# An antibody Fv against a Rhizobium MurR/RpiR family regulator

The starting design is an antibody Fv docked on a largely helical face of a MurR/RpiR family transcriptional regulator from Rhizobium. All structures and binding effects described here are computed, and none has been measured.

Target: MTEAHAELTGRMLDADFWMRVRCRHDGCFAPLAKLAAEHPDVFAFESGLQIAKRCQTSQTTVVRFAHHLGFEGFSQMKRAFRLALRSRIRAIN

Starting design: VH: EVQLLESGGGLVQPGGSLRLSCAASGFTLRYSLMSWVRQAPGKGLEWVSAILDLYTNAYYADSVKGRFTISRDNSKNTLYLQMNSLRAEDTAVYYCARDYGGDFTSIALWGRGTLVTVSS VL: QSVLTQPPSVSAAPGQKVTISCSGSSSIIEDNEVSWYQQLPGTAPKLLIYDDSDRPSGIPDRFSGSKSGTSATLGITGLQTGDEADYYCGTFDDSGNILVFGGGTKLTVL

This is the structural model for those sequences.
């Protein structure tokens, strides 16, 4: 768990990683992976309901996406995006 | 040296429009999470809007959504807040602010503020 | 009405210590970093504490931040008359308003 989370955390802003996630999933997770590739800021800052609306899916599917990726739930996944984005912005500035 | 300078505040009637400007110096807006924060007279701080250019996305408080638009002009290193359909409750000092942490919780640079008064 | 609750006022004598609390839900305070701001009369806010407990350059160590559960605390020791100001906590709000501030605490140095 910890090593898998560490690897995933380092890839939260990696568009190619998310596009591979998208390609491995047909159906409800593909739009979420595409959104993560193009707009990780949306995952960092918006609610599960807002993300579900953007992907024309349910909040339950967003939670299942987080579980699929190895997170305990949406909040842990959201924080992983926030921490990755914070690190990137602080490194740029 | 590093600073934010707001302008464009003033007196406007309800239903009117006003455009605030915030000139940034000593850093580039392009890589910063920028916010507008307001403070009504005698009241506390209220976040209004933010923009993060890295992903070309803007965020708004519910109280202003649909009426206010945040934008920037990188060639002038200037942040804007277009305020439409103004109401009395929009009366406040408006601060331009920069978040160094990229997560809204490290607002280390604030402008002096510009007063917007919405009154008949 | 703020989702972060602060006492409206606190007071203490010069040289003493005060604490200012900031309470919210676990999804706001526990899961997100808390910041603290000082606003001297007639001035813009100034960042005192970020990432729960870190001080920006130029902020003396008599200002401290801590967090436990659903409550964050700003501590100020060695009170000076120049510390008389309004103090605000701020954090990320997952529910859609993104950034929220507490209602503010007026510190009086008597």
């Amino acid at each position: 768990m910890t090593e898998a989370h560490a690897e995933l955390t380092g890839r939260m802003l990696d568009a190619d990683f998310w596009m591979r996630v998208r390609c491995r999933h047909d159906g409800c997770f593909a739009p979420l992976a595409k959104l993560a590739a193009e707009h990780p800021d949306v995952f960092a800052f918006e609610s599960g309901l807002q993300i579900a609306k953007r992907c024309q899916t349910s909040q339950t599917t967003v939670v299942r996406f987080a579980h699929h990726l190895g997170f305990e739930g949406f909040s842990q996944m959201k924080r992983a995006f926030r921490l990755a984005l914070r690190s990137r912005i602080r490194a740029i500035n | 040296e590093v600073q934010l300078l707001e302008s464009g505040g003033g007196l406007v009637q309800p239903g009117g429009s006003l455009r605030l400007s915030c000139a940034a110096s000593g850093f580039t807006l392009r890589y910063s999470l920028m916010s507008w924060v307001r403070q009504a007279p005698g009241k506390g701080l209220e976040w209004v809007s933010a923009i993060l250019d890295l992903y070309t996305n803007a965020y708004y408080a519910d109280s202003v959504k649909g009426r206010f638009t945040i934008s920037r002009d990188n060639s002038k290193n200037t942040l804007y807040l277009q305020m439409n359909s103004l109401r009395a409750e929009d009366t406040a000092v408006y601060y331009c602010a920069r978040d160094y942490g990229g997560d809204f919780t490290s607002i280390a640079l604030w402008g002096r503020g510009t007063l917007v008064t919405v009154s008949s | 009405q703020s989702v972060l609750t602060q006492p409206p006022s606190v007071s203490a004598a010069p040289g003493q210590k005060v604490t200012i609390s900031c309470s919210g839900s676990s999804s706001i305070i526990e899961d997100n970093e808390v910041s603290w701001y000082q606003q001297l009369p007639g001035t813009a806010p100034k960042l005192l504490i970020y990432d729960d407990s870190d001080r920006p350059s130029g902020i003396p160590d008599r200002f401290s931040g801590s967090k436990s559960g659903t409550s964050a605390t700003l501590g100020i020791t060695g009170l000076q008359t120049g510390d008389e100001a309004d103090y605000y906590c701020g954090t990320f709000d997952d529910s859609g308003n993104i950034l929220v501030f507490g209602g503010g605490t007026k510190l009086t140095v008597l």

Binder residues carry H: (heavy) or L: (light), and unprefixed residues belong to the target. Numbering runs sequentially along each chain.

CDR-H2 rests against Pro40, Asp41, Leu85, Arg88 and Ile89, while H:Tyr59, H:Phe104 and L:Phe92 gather around Phe45. The acidic H:Asp103, L:Glu33 and L:Asp51 pair with a basic stretch comprising Arg79, Arg82, Arg86 and Arg90. Each variant is made from, and compared with, the best design so far.

## 1. H:Gly102, L:Phe92 and L:Asp94

Mutating H:glycine 102 to tyrosine, L:phenylalanine 92 to tyrosine and L:aspartate 94 to glutamate is predicted to impair binding. H:Tyr102 reaches Ile89, Arg90 and Asn93, and L:Tyr92 hydrogen-bonds to Lys78 and the Phe45 backbone, while L:Glu94 stays peripheral. However, the salt bridges from H:Asp103 to Arg86 and L:Asp51 to Arg90 disappear, suggesting that added bulk disturbs the charge pairing.

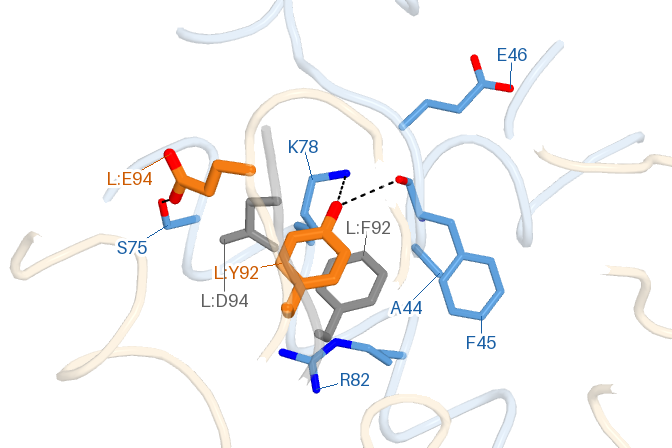
L:Phe92 to tyrosine and L:Asp94 to glutamate near Phe45, Ser75 and Lys78, with old side chains gray, new ones orange and target residues blue. The close-ups each come from a single predicted structure, whose polar contacts are dashed; the text counts only contacts that most of the models share.

## 2. H:Tyr55, H:Tyr100 and L:Phe92

With H:tyrosine 55 to lysine, H:tyrosine 100 to serine and L:phenylalanine 92 to tyrosine, predicted affinity is lower. H:Tyr55 lies across Pro40, Asp41 and Leu85 and hydrogen-bonds to Arg88, whereas lysine meets only His39. Losing that broad ring surface plausibly outweighs the new hydrogen bonds from L:Tyr92. H:Ser100 remains marginal.

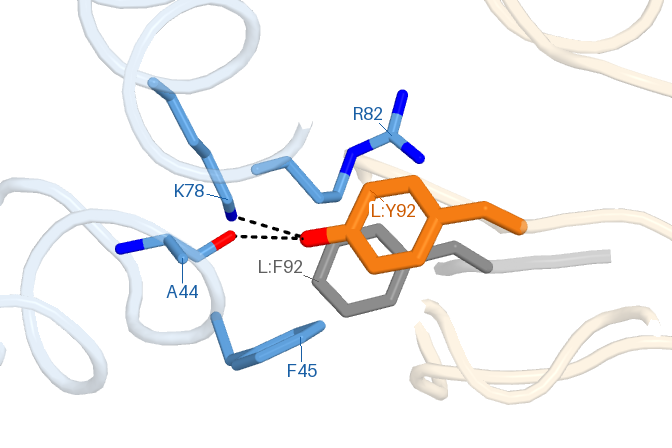
L:Phe92 to tyrosine beside Ala44, Phe45, Lys78 and Arg82.

## 3. H:Arg98, L:Phe92 and L:Asp94

Predicted affinity falls with H:arginine 98 to glycine, L:phenylalanine 92 to valine and L:aspartate 94 to glycine. No reliable pose emerges, so explanations are tentative. Glycine cannot reproduce the side-chain reach of H:Arg98 toward Asn93, and valine is probably too short to span Phe45, Lys78 and Arg82 from CDR-L3.

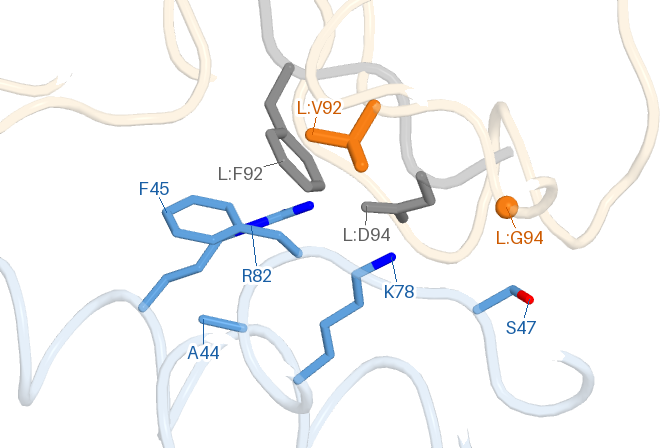
L:Phe92 to valine and L:Asp94 to glycine near Phe45, Lys78 and Arg82.

## 4. H:Tyr31, H:Leu54 and L:Asp94

The predicted effect of H:tyrosine 31 to leucine, H:leucine 54 to asparagine and L:aspartate 94 to tyrosine is strongly negative. Originally H:Leu54 leans on Arg88, while H:Tyr31 and L:Asp94 only graze Ile92 and Lys78. The variant's placement is uncertain, and these modest contacts do not explain so large a drop.

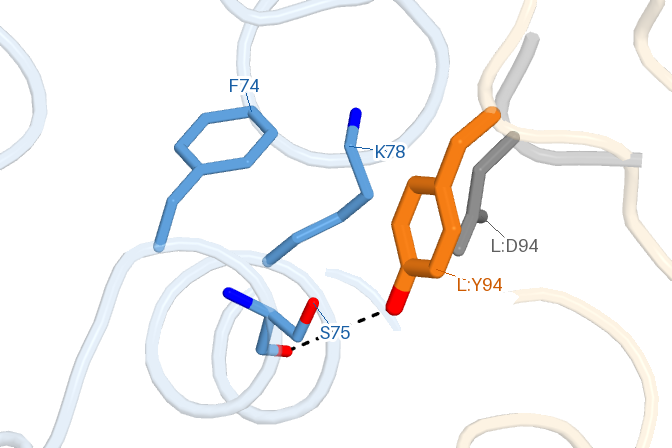
L:Asp94 to tyrosine near Phe74, Ser75 and Lys78.

## 5. H:Ser32, H:Tyr59 and L:Ile98

Combining H:serine 32 to arginine, H:tyrosine 59 to valine and L:isoleucine 98 to proline leaves predicted affinity about level. H:Val59 keeps touching Phe45 but lacks tyrosine's hydrogen bond to Asp41. New packing of H:Arg32 on Asn93 and L:Pro98 on Phe45 may compensate. The starting design remains the best so far.

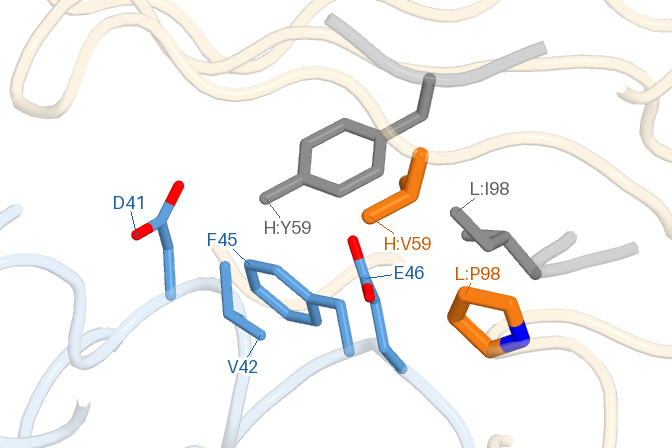
H:Tyr59 to valine and L:Ile98 to proline near Asp41, Val42, Phe45 and Glu46.

## 6. H:Leu54, L:Asp94 and L:Ile98

Together, H:leucine 54 to phenylalanine, L:aspartate 94 to glutamate and L:isoleucine 98 to phenylalanine are computed to be unfavorable. H:Phe54 adds Ile92 to its Arg88 contact, L:Glu94 engages Ser75 and Lys78, and L:Phe98 settles against Phe45. As in variant 1, which also has L:Glu94, the salt bridge between L:Asp51 and Arg90 is lost. The extra packing may not repay that loss.

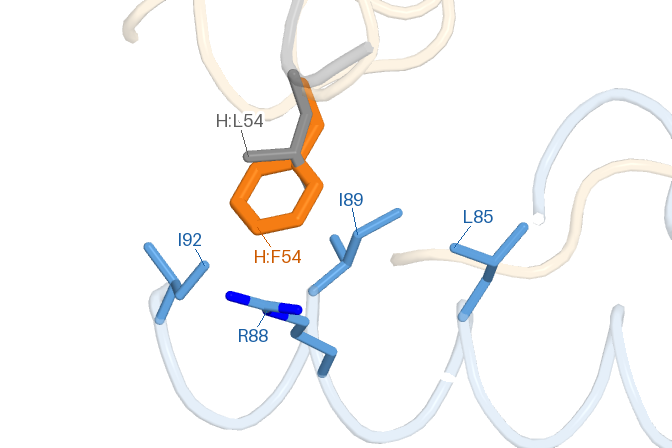
H:Leu54 to phenylalanine beside Leu85, Arg88, Ile89 and Ile92.

## 7. H:Tyr59, H:Asp103 and L:Asp94

Predicted affinity falls sharply with H:tyrosine 59 to arginine, H:aspartate 103 to threonine and L:aspartate 94 to asparagine. The complex cannot be modelled with confidence. The mutations remove the ring beside Phe45 and the acid paired with Arg82 and Arg86. They also make the binder more positive, which may suit this basic face poorly.

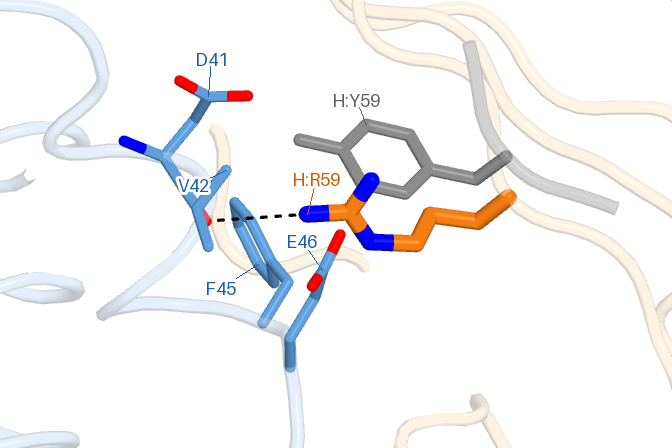
H:Tyr59 to arginine near Asp41, Val42, Phe45 and Glu46.

## 8. H:Leu29, H:Asn57 and L:Asp31

Mutating H:leucine 29 to arginine, H:asparagine 57 to tyrosine and L:aspartate 31 to glycine is predicted to improve binding. In CDR-H2, H:Tyr57 trades a hydrogen bond to Asp41 for packing against His39, Val42 and Arg54, and nearby H:Leu33 and H:Leu52 now meet Phe45. This wider coverage may explain the gain. L:Gly31 preserves the backbone hydrogen bond to Arg79, and H:Arg29 has no stable target contact. All three mutations are carried forward.

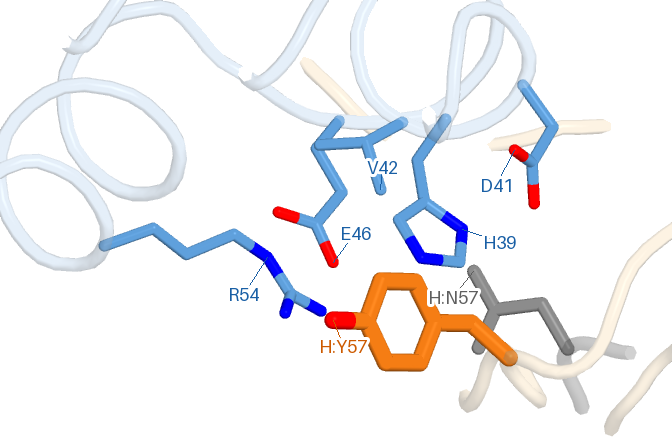
H:Asn57 to tyrosine near His39, Asp41, Val42 and Arg54.

## 9. H:Tyr55, L:Gly31 and L:Asp94

With H:tyrosine 55 to valine, L:glycine 31 to tyrosine and L:aspartate 94 to tryptophan, predicted affinity is much lower. No dependable pose results. Valine probably cannot cover the surface from Pro40 to Leu85, and the new light-chain rings may crowd the helix bearing Lys78 and Arg79.

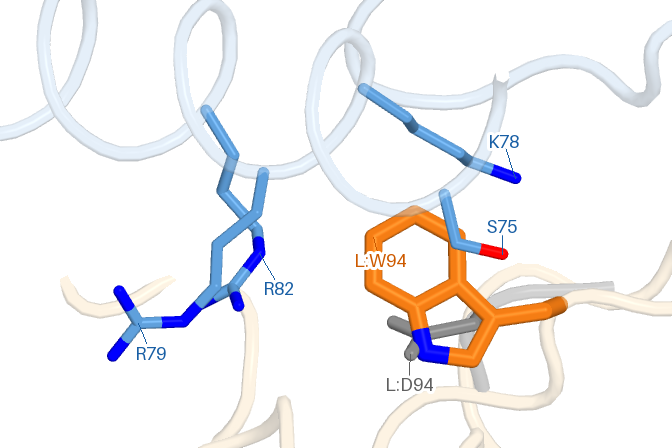
L:Asp94 to tryptophan near Ser75, Lys78, Arg79 and Arg82.

## 10. H:Tyr57, H:Phe104 and L:Ser95

The predicted effect of H:tyrosine 57 to glutamine, H:phenylalanine 104 to valine and L:serine 95 to tyrosine is roughly neutral. H:Gln57 contacts Asp41 and Val42 but leaves His39 and Arg54. H:Val104 retains Phe45 while releasing Arg82, Leu85, Arg86 and Ile89, and L:Tyr95 only brushes Ser47. New CDR-H3 hydrogen bonds to Arg86 may offset the lost packing. Variant 8 remains the best design so far.

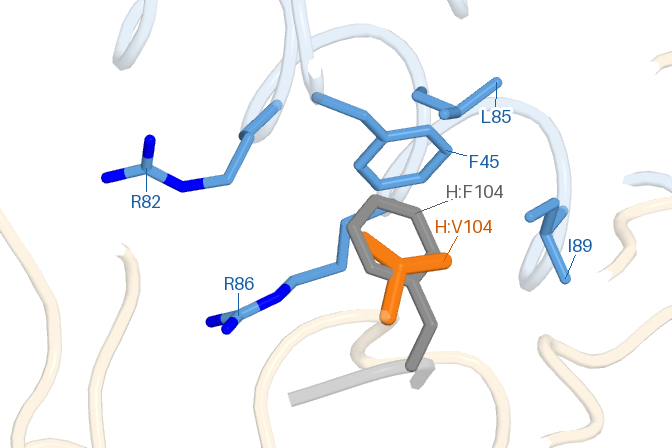
H:Phe104 to valine among Phe45, Arg82, Leu85, Arg86 and Ile89.

## 11. H:Tyr31, H:Tyr59 and L:Asp51

Changing H:tyrosine 31 to valine, H:tyrosine 59 to methionine and L:aspartate 51 to isoleucine is computed to be unfavorable. H:Val31 shifts from Ile92 to Ile89. H:Met59 keeps Phase45-facing packing but gives up Asp41, Val42 and Glu46, and L:Ile51 cannot form the salt bridge to Arg86. Since variant 5 tolerates losing H:Tyr59, albeit in another background, the missing CDR-L2 acid is a plausible contributor.

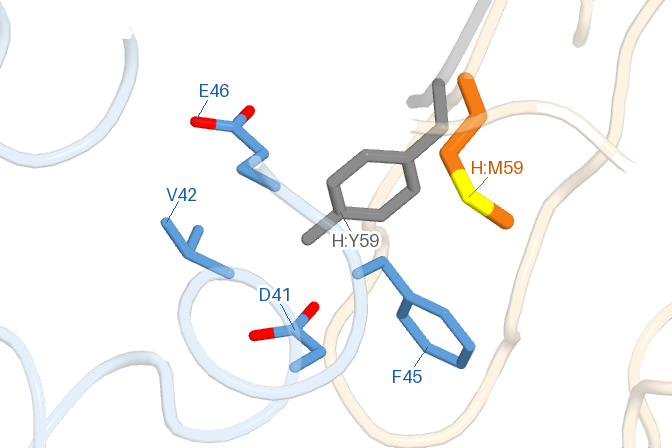
H:Tyr59 to methionine near Asp41, Val42, Phe45 and Glu46.

## 12. H:Asp103, H:Ser106 and L:Ser95

Predicted affinity rises with H:aspartate 103 to serine, H:serine 106 to alanine and L:serine 95 to glycine. H:Ser103 exchanges the Arg86 salt bridge for a hydrogen bond to Arg90, H:Ala106 stays off the target, and L:Gly95 skims Ser47 and Gln50. These contacts do not clearly explain the gain, but the acid at H:103 appears dispensable here. This becomes the best design so far.

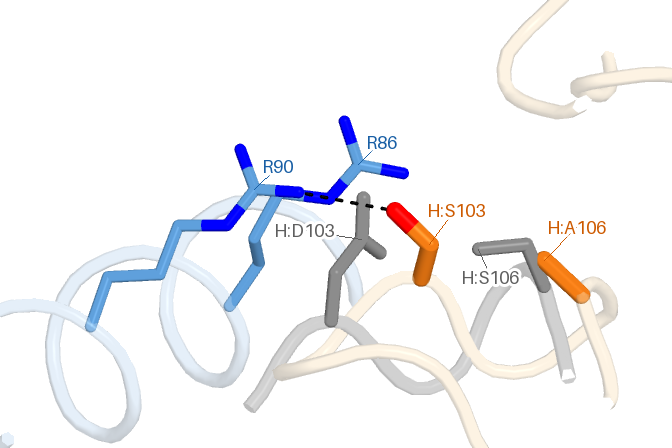
H:Asp103 to serine and H:Ser106 to alanine, with Arg86 and Arg90.

## 13. H:Leu52, H:Tyr57 and H:Gly101

Mutating H:leucine 52 to aspartate, H:tyrosine 57 to arginine and H:glycine 101 to phenylalanine is predicted to impair binding severely. H:Asp52 replaces nonpolar contact with Phe45 by a negative charge near Asp41. H:Arg57 forms a salt bridge with Asp41 but also approaches Arg54. Repulsion at both sites is a likely cause, since H:Phe101 keeps its backbone hydrogen bond to Arg90.

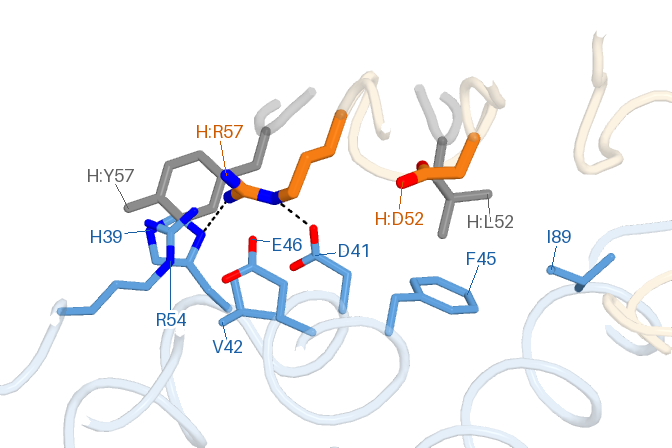
H:Tyr57 to arginine and H:Leu52 to aspartate near Asp41, Phe45 and Arg54.

## 14. H:Met34, H:Asp53 and H:Ile107

For H:methionine 34 to leucine, H:aspartate 53 to asparagine and H:isoleucine 107 to phenylalanine, the predicted effect is positive. None of these CDR positions steadily contacts the target before or after. Elsewhere, backbone hydrogen bonds appear from H:Tyr31 to Asn93, L:Glu30 to Arg79 and L:Gly96 to Gln50, while H:Ser103 releases Arg90. The mutations may act indirectly, by adjusting how the loops sit. All three are kept.

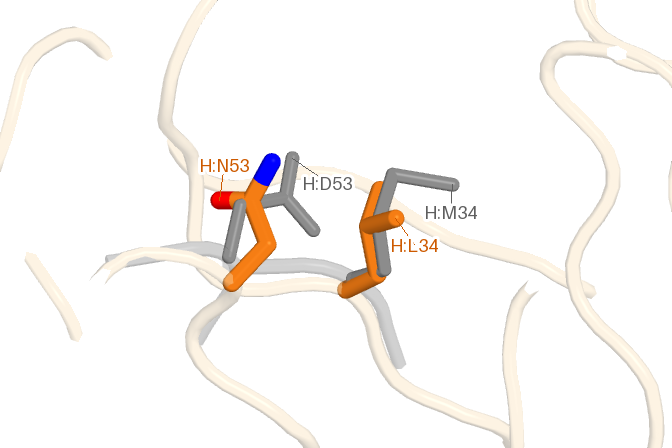
H:Met34 to leucine and H:Asp53 to asparagine, with no target residue near enough to draw.

## 15. L:Gly31, L:Asn32 and L:Gly96

With L:glycine 31 to alanine, L:asparagine 32 to aspartate and L:glycine 96 to arginine, predicted affinity falls. L:Asp32 turns a hydrogen bond to Arg82 into a salt bridge, but L:Glu33 loses its own bridge there and gains one to Arg86. L:Ala31 gives up backbone bonds to Arg79 and Arg82, and L:Arg96 loses Gln50. The new charge pairs apparently do not make up for those bonds.

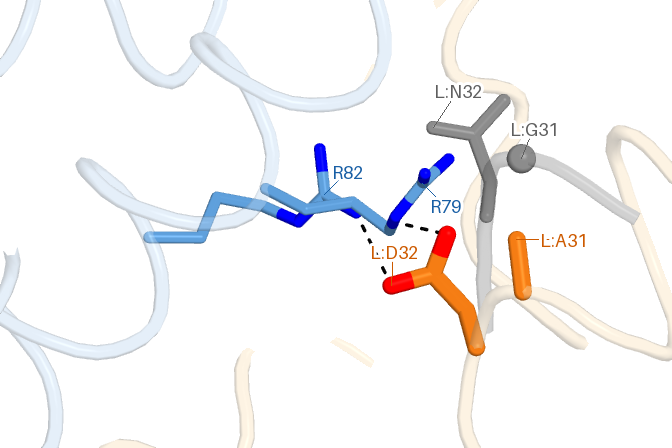
L:Asn32 to aspartate and L:Gly31 to alanine beside Arg79 and Arg82.

## The resulting design

Variant 14 is the best overall, combining the mutations of variants 8, 12 and 14. Its predicted affinity is much higher than the starting design's, with moderate confidence in the modelled interface.

Final design: VH: EVQLLESGGGLVQPGGSLRLSCAASGFTRRYSLLSWVRQAPGKGLEWVSAILNLYTYAYYADSVKGRFTISRDNSKNTLYLQMNSLRAEDTAVYYCARDYGGSFTAFALWGRGTLVTVSS VL: QSVLTQPPSVSAAPGQKVTISCSGSSSIIEGNEVSWYQQLPGTAPKLLIYDDSDRPSGIPDRFSGSKSGTSATLGITGLQTGDEADYYCGTFDDGGNILVFGGGTKLTVL

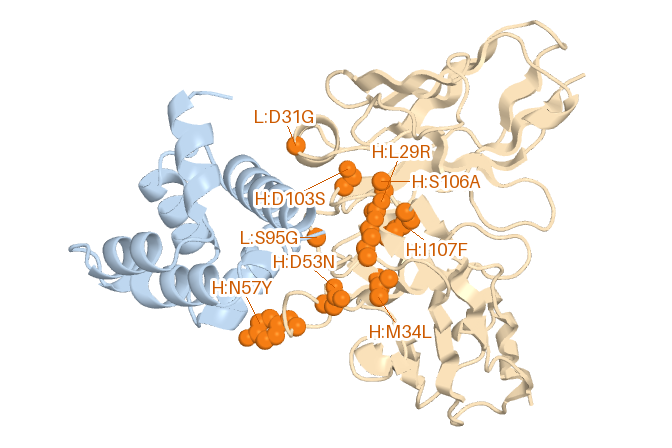
The final complex, with the target pale blue, the binder pale orange and side chains that differ from the start as orange spheres.

## What this target wants

Every variant combines mutations, so preferences at single positions are inferences. The predictions favor a nonpolar cluster around Phe45, supplied by H:Leu33, H:Leu52, H:Tyr59, H:Phe104, L:Phe92 and L:Ile98. They also favor tyrosine at H:55 across Pro40, Asp41 and Leu85, and at H:57 against His39, Val42 and Arg54. H:57, H:59 and H:104 can tolerate smaller uncharged residues in some combinations.

Along the basic helix, the predictions favor acids at L:33 and L:51 facing Arg79, Arg82 and Arg86. Small residues suit the neighboring loops: L:Gly31, H:Gly101 and H:Gly102 bond through their backbones, and H:Ser103 hydrogen-bonds to Arg86.

They disfavor like charges near Asp41 or Arg54, replacing H:Tyr55, bulky rings at L:94, and added contacts that displace existing hydrogen bonds or salt bridges. Loop positions that never touch the target also appear worth varying.